Refining a nanobody against a Kribbella DUF2188 protein

The target is a DUF2188 domain-containing protein from Kribbella, possibly just one domain of it: MADPVELTVVQVRDGDRWRGVAVIDGRNYPDRASFDQAVMDAFDTLAELRIPSQLATRDVTATEPPSQLPAWYDYRKTLAPKGAGETE

The starting binder is a nanobody: EVQLVESGGGVVQPGGSLRLSCAASGSISNVFFVAWYRQAPGKQRELVALILGEDYAASADSVKGRFTISRVNAKDTVYLQMNSLRPEDTALYYCYMKLEEGPSNSDYWGQGTLVTVSS

The two are predicted to dock like this:
């Protein structure tokens, strides 16, 4: 039985909003460890540069279309309630 | 298979400028993360600048306003423009790319190009 597959949007602080800047799609990785490492690398490098950032993760299905359109990067409102503009 | 080749390093005086290039050979698609790192003798490697996703660019505080990372229209080339160079910028500079797609999740490192800033 295959492990759950996730998609993570990397977001950075942009004024009063979170801006999606990268989509990390678990379907493009050979295993969970590789996916987790990519997410961690993105988050850690932004933290090293002291850029306020957050991750928004959801499950994806094998039949879902690839997330390559700018709309994924602009889902701030959909992914924003967990801290966008509130705690800054 | 991707191979990264850096160029543009050299010796410059303080206040000078250099432009580093990183050319990727082979077919590149879905480059998720591009970065320049540097390592001075006896020190830990540090992140200097990155491009994340398509066009989000940022640089470390120590070089902010002096170094600019760029990529030319999804070409296989990444640049680091270095201005107002200081002796503490002396280091071996490495290009790094992480691909999102491939038979293996692969990190690619260049061999490095040496930058020496001396008076």
């Amino acid at each position: 039985m295959a492990d759950p597959v996730e998609l993570t949007v990397v977001q950075v602080r942009d004024g009063d909003r979170w801006r999606g800047v990268a989509v990390i799609d678990g379907r493009n990785y050979p295993d969970r460890a590789s996916f987790d490492q990519a997410v961690m690398d993105a988050f850690d490098t932004l933290a090293e540069l002291r850029i306020p950032s957050q991750l928004a993760t959801r499950d994806v299905t094998a039949t879902e279309p690839p997330s390559q359109l700018p709309a994924w990067y602009d889902y701030r409102k959909t992914l924003a309630p967990k801290g966008a503009g509130e705690t800054e | 298979e991707v191979q990264l080749v850096e160029s543009g390093g050299g010796v410059v005086q303080p206040g000078g400028s250099l432009r580093l290039s990183c050319a990727a050979s082979g077919s590149i698609s879905n480059v998720f993360f591009v970065a320049w790192y540097r390592q001075a003798p006896g020190k830990q490697r540090e992140l200097v600048a990155l491009i994340l996703g398509e066009d989000y660019a940022a640089s470390a505080d120590s070089v902010k306003g002096r170094f600019t990372i760029s990529r030319v229209n999804a070409k296989d080339t990444v640049y680091l423009q270095m201005n107002s160079l200081r002796p503490e910028d002396t280091a071996l500079y490495y290009c790094y790319m992480k691909l999102e797609e491939g038979p293996s999740n692969s990190d690619y490192w260049g061999q490095g190009t040496l930058v020496t800033v001396s008076s």

Every structure and binding outcome here is computed rather than measured. Residues are numbered sequentially along each chain, not by an antibody scheme.

The nanobody starts out lying across a target helix and the neighboring strands. In CDR1, Phe32 meets target Ala22, Ile24 and Ala42, while Phe33 rests on target Thr45. Framework Leu47 and CDR2 Leu50 cover the end of the helix, and CDR2 Leu52 and Tyr56 reach nonpolar side chains between helix and strands. In CDR3, Lys98 forms a salt bridge with target Asp41, while Glu100 and Glu101 lie by target Asn28. Each mutant is built on, and compared with, the best sequence so far, called the working design.

Mutant 1. Leu52→Arg replaces a CDR2 side chain nestled against target Ala22, Ala42 and Leu46. The change seems to hurt predicted binding badly and is dropped. No reliable binding pose emerges, probably because this nonpolar patch offers nothing to offset burying a long, charged side chain.

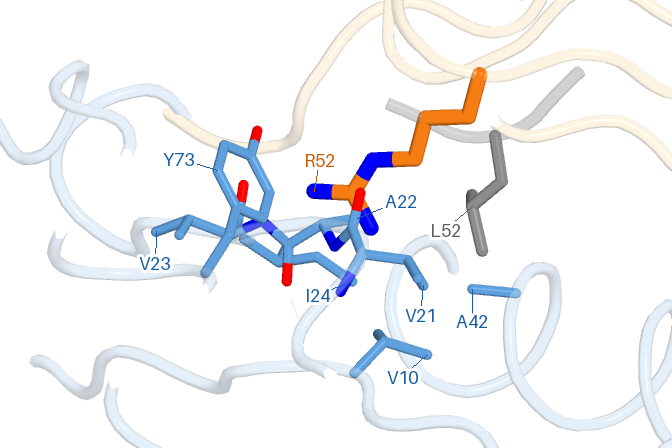
Leu52→Arg is overlaid on the earlier pose, with the old side chain gray, the new one orange and target residues, including Val10, Ala22 and Ala42, blue. These views use one predicted model apiece and draw its polar contacts as dashes; some don't hold up in repeat predictions, and the text doesn't count them.

Mutant 2. Leu50→Lys alters the CDR2 residue lying against target Thr45 and Leu49. The result is a large predicted affinity loss, so leucine stays. The mutant cannot be placed with confidence; lysine likely covers this stretch of helix poorly and pays to shed the water around its charge.

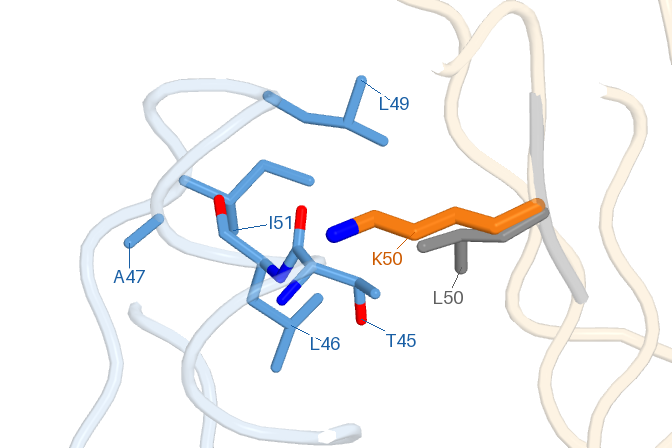
Leu50→Lys is overlaid on the earlier pose beside target Thr45, Leu46 and Leu49.

Mutant 3. Ser59→Phe enlarges a CDR2 residue that only grazes target Leu49. This mutant is predicted to bind about as well as the working design, which keeps serine. The ring also just brushes Leu49, suggesting that it sits too far out to bury much surface.

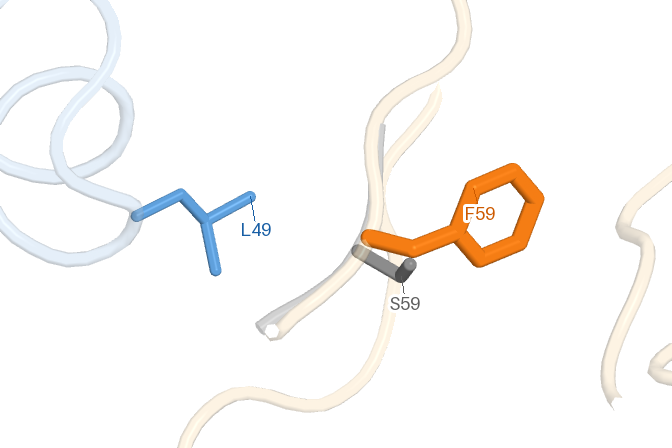
Ser59→Phe appears beside target Leu49.

Mutant 4. Ser59→Val/Leu99→Phe changes residues in CDR2 and CDR3 that lightly touch target Leu49 and Tyr29, respectively. With both swaps, affinity is expected to stay put, and neither is kept. Val59 still skims the target and Phe99 finds no lasting partner, so both positions look peripheral.

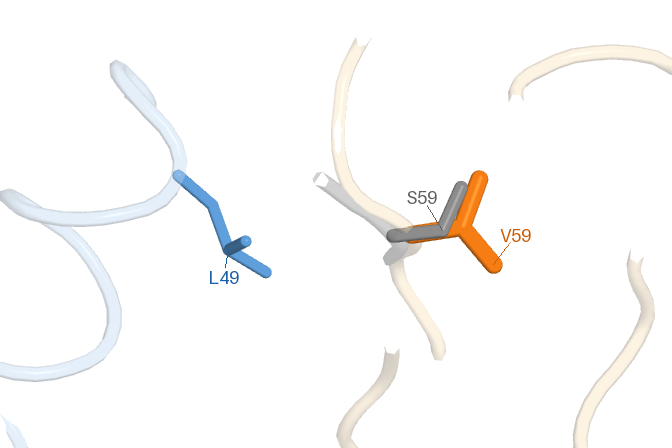
Ser59→Val is shown with target Leu49.

Mutant 5. Tyr56→Met removes a CDR2 ring that contacts target Val12, Val21, Leu46 and Ile51. The swap appears to weaken predicted binding sharply, and tyrosine is retained. No convincing complex forms in the model. Nonpolar character alone is apparently insufficient, as a flexible chain may not span these residues the way a broad ring does.

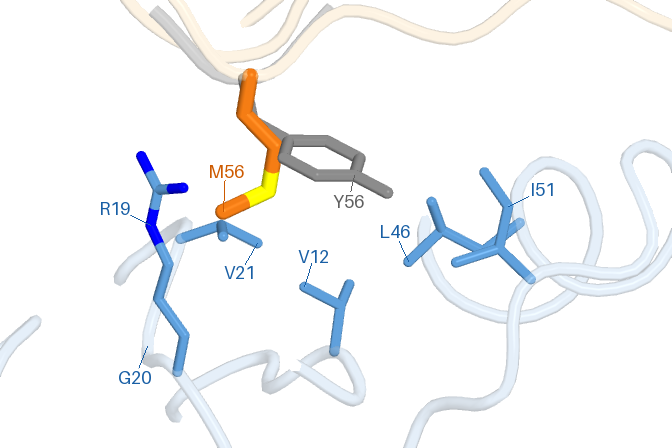
Tyr56→Met is overlaid on the earlier pose among target Val12, Val21, Leu46 and Ile51.

Mutant 6. Pro103→Val changes a CDR3 residue in glancing contact with target Pro30. Predicted affinity comes out about level, leaving the working design unchanged. Valine makes no persistent contact, which suggests that proline's light touch contributes little.

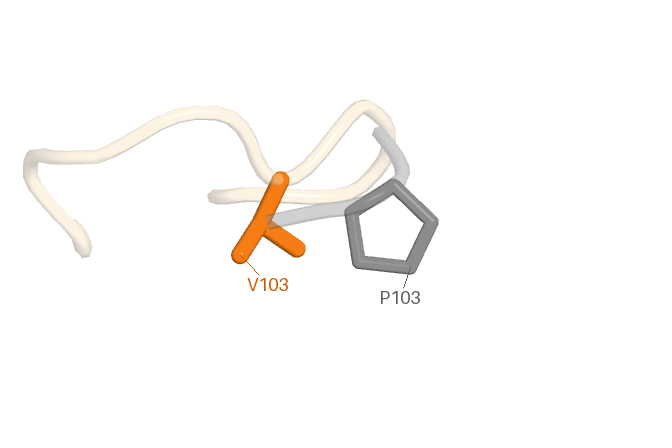
Pro103→Val is shown with the old binder laid onto the new pose and no target residue near enough to draw.

Mutant 7. Phe33→Ile puts a smaller, branched side chain where a CDR1 ring rests on target Thr45. The mutant is predicted to bind more tightly and becomes the working design. Ile33 leans on target Asp41, one helical turn away, while binder Glu101 loses its contact with target Asn28. The compact side chain may fit the helix more comfortably.

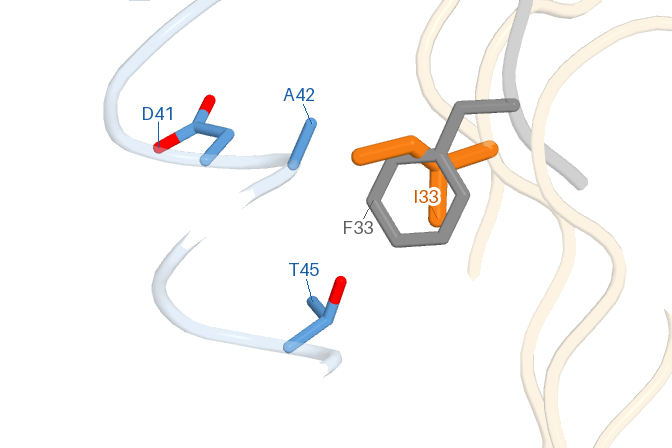
Phe33→Ile appears against target Asp41, Ala42 and Thr45.

Mutant 8. Asn105→Thr alters a CDR3 residue with no stable target contact. Affinity is expected to hold about steady, so asparagine remains. Threonine does settle against target Tyr29, a reminder that an added contact need not improve a prediction.

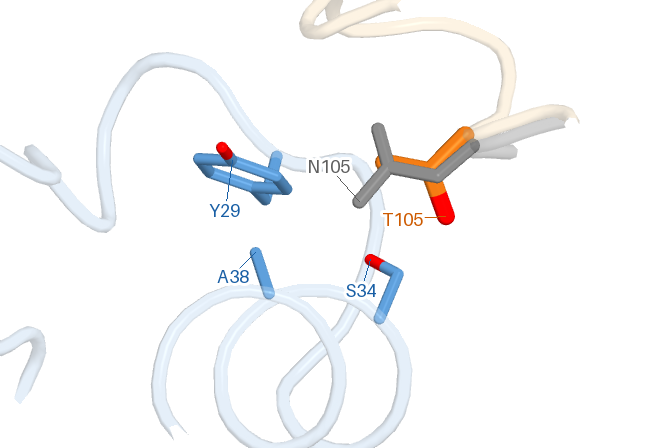
Asn105→Thr is shown near target Tyr29, Ser34 and Ala38.

Mutant 9. Lys98→Leu removes a CDR3 side chain that lies along target Ala38 and Asp41 and pairs with the latter's charge. The change seems very damaging to predicted binding and is discarded. The nanobody adopts a different pose, with Leu98 scarcely reaching target Ser53. The salt bridge plausibly helps set the binder's orientation.

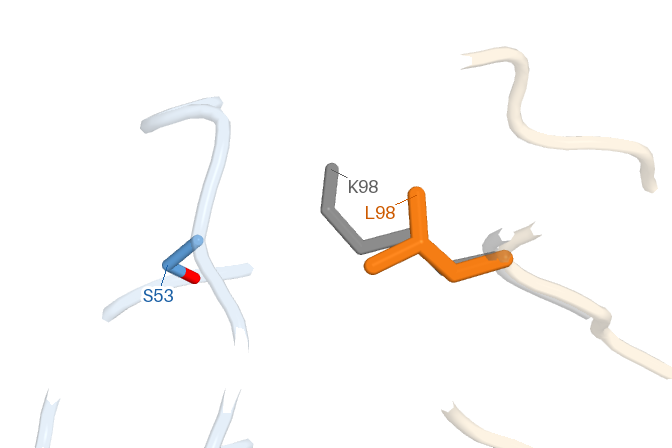
Lys98→Leu is shown near target Ser53, with the old binder laid onto the new pose.

Mutant 10. Leu52→Tyr brings an aromatic ring to the CDR2 position facing target Ala22, Ala42 and Leu46. A steep affinity loss is predicted, and leucine stays. The binding pose becomes uncertain. Since tyrosine is uncharged yet fares poorly like arginine, the site probably limits size or shape as well as polarity.

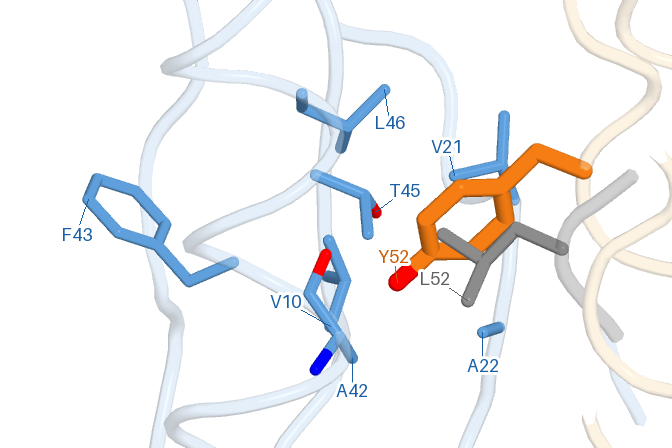
Leu52→Tyr appears among target Val10, Ala22, Ala42 and Leu46.

Mutant 11. Glu100→Asn/Glu101→Ser shortens and neutralizes two CDR3 residues; the first currently touches target Tyr29, and the second has no steady partner. This mutant is expected to bind more strongly, and both swaps join Ile33 in the working design. Asn100 hydrogen-bonds to target Tyr29, Ser101 meets target Asn28, and Ile33 picks up target Ala42. A closer polar fit may help, as may less negative charge near an acidic target, but neither swap can be credited alone.

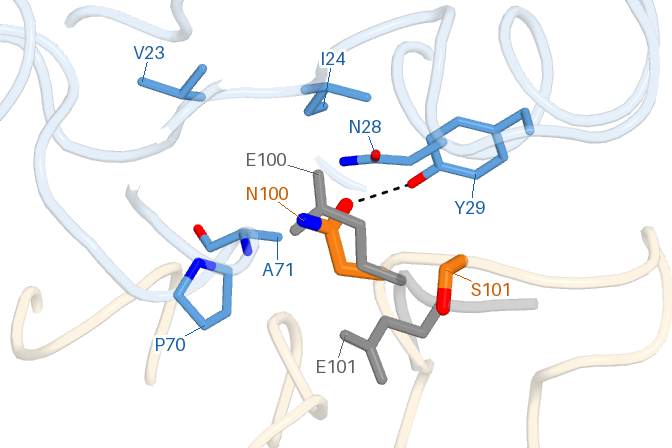
Glu100→Asn/Glu101→Ser is shown near target Val23, Asn28 and Tyr29, with the old binder laid onto the new pose.

Mutant 12. Tyr56→Arg puts a charge where the CDR2 ring meets target Val12, Val21, Leu46 and Ile51. With this swap, affinity is predicted to fall a long way, so the mutant is left behind. The model finds no dependable pose. Together with methionine, this suggests that the patch prefers a ring to a flexible chain, charged or not.

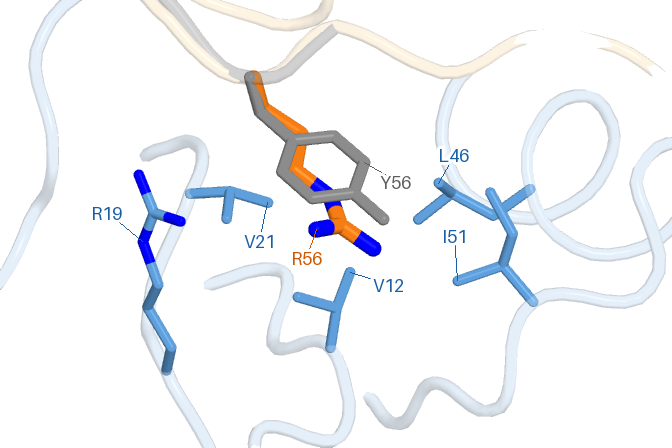
Tyr56→Arg is overlaid on the earlier pose near target Val12, Val21, Leu46 and Ile51.

Mutant 13. Leu50→Phe/Glu54→Trp adds two aromatics to CDR2, where leucine covers target Thr45 and Leu49 and glutamate grazes target Val21. The pair seems to harm predicted binding greatly and is not kept. Phe50 now meets target Ile51, and Trp54 meets target Val21 and Pro70. The pose shifts: binder Asn30 hydrogen-bonds to target Asn28, Phe32 trades target Ala38 for Val10 and Ala22, and Ile33 leaves target Asp41 and Ala42. Added bulk may lever CDR1 off the helix, though either swap could be responsible.

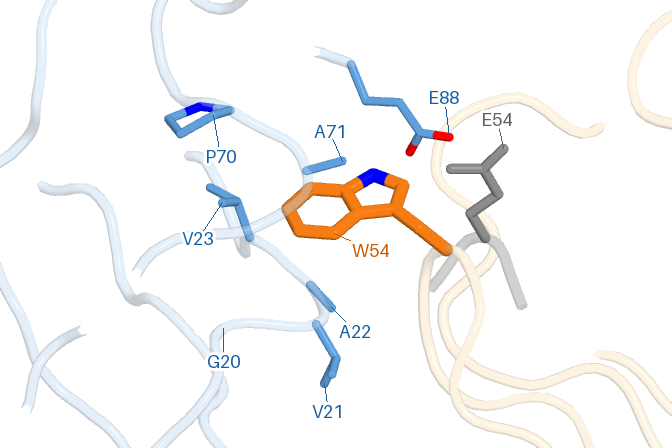
Glu54→Trp appears near target Val21, Val23 and Pro70.

Mutant 14. Phe32→Leu trims a CDR1 residue that now sits against target Ile24 and Ala38. An affinity gain is predicted, and the swap enters the working design. Leucine keeps both contacts. Elsewhere, binder Leu52 reaches target Val10, and binder Asn100 and Ser101 gain backbone hydrogen bonds with target Tyr29, although Ile33 loses target Ala42. The smaller side chain may let neighboring loops settle closer.

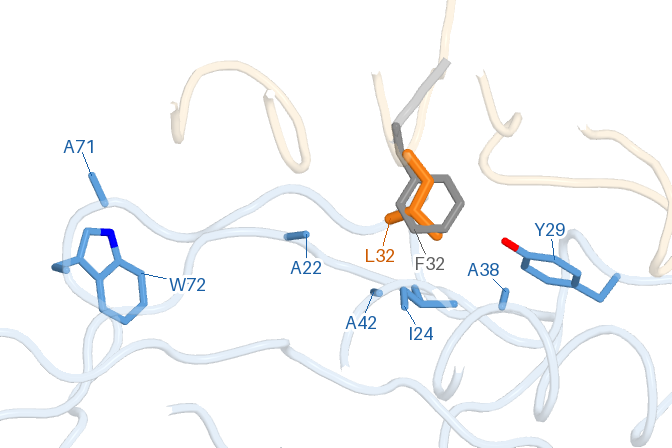
Phe32→Leu is shown among target Ile24, Tyr29, Ala38 and Ala42.

Mutant 15. Leu52→Asp places an acid at the CDR2 position now surrounded by target Val10, Val21, Ala22, Ala42 and Leu46. The mutant is predicted to bind far more weakly than the working design and is set aside. No trustworthy pose results. Burying a carboxylate here is presumably costly, and all three replacements point to a need for a nonpolar side chain of moderate size.

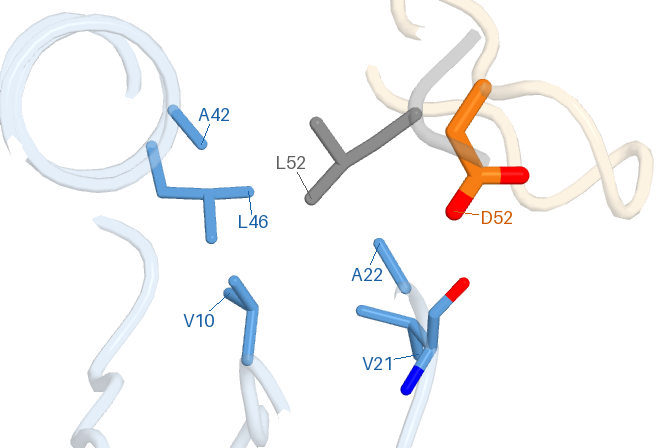
Leu52→Asp is overlaid on the earlier pose among target Val10, Val21, Ala22, Ala42 and Leu46.

Mutant 16. Leu50→Arg changes the CDR2 residue covering target Thr45 and Leu49. Affinity is expected to decrease, so leucine is retained. Arginine keeps both contacts and hydrogen-bonds to Thr45. Binder Ile33 gains target Thr45 and binder Pro103 gains target Pro30, while Leu52 loses target Val10. The new bond may partly repay the cost of confining a charge, which would fit a milder predicted loss than lysine causes in the starting design.

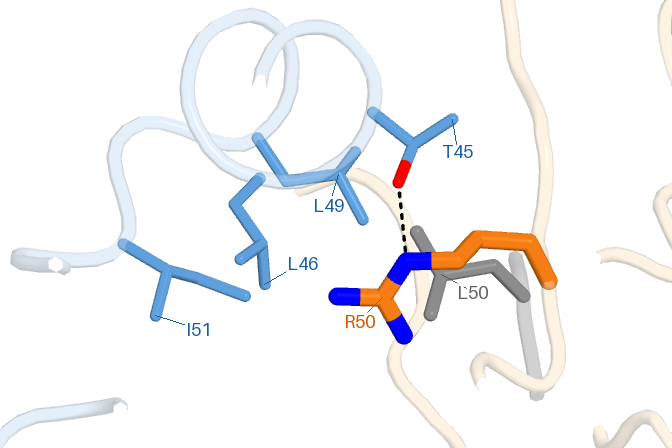
Leu50→Arg appears beside target Thr45, Leu46, Leu49 and Ile51.

The best design overall carries Phe32→Leu/Phe33→Ile/Glu100→Asn/Glu101→Ser. Its interface is modeled with confidence, and it is predicted to bind far better than the starting nanobody.

Its sequence is: EVQLVESGGGVVQPGGSLRLSCAASGSISNVLIVAWYRQAPGKQRELVALILGEDYAASADSVKGRFTISRVNAKDTVYLQMNSLRPEDTALYYCYMKLNSGPSNSDYWGQGTLVTVSS

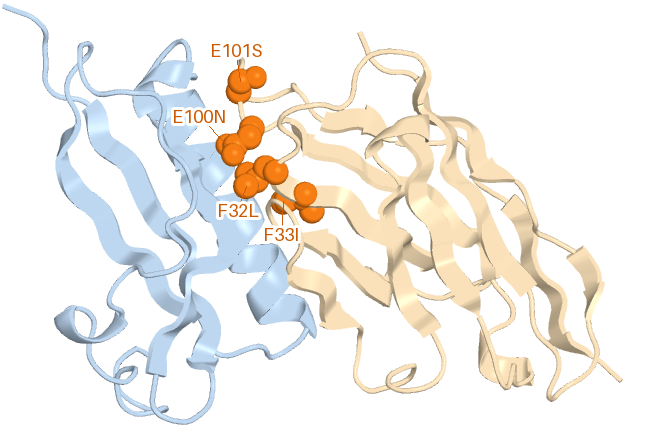
The final complex shows the target in pale blue and the binder in pale orange, with side chains that differ from the start as orange spheres.

For this target, the predictions favor a nonpolar CDR2 core: Leu50 over target Thr45 and Leu49, Leu52 between helix and strands, and the Tyr56 ring across target Val12, Val21 and Leu46. Framework Leu47 also contacts the helix, though it is never varied. In CDR1, the predictions prefer compact aliphatic side chains at positions 32 and 33 to phenylalanine. In CDR3, they favor Lys98 paired with target Asp41, and a small, neutral, polar pair at 100 and 101 beside target Asn28 and Tyr29.

They argue against charge at binder positions 50, 52 and 56, a bulky ring at 52, a flexible chain at 56, paired aromatics at 50 and 54, and loss of the salt bridge. The swaps tried at peripheral positions 59, 99, 103 and 105 make little predicted difference.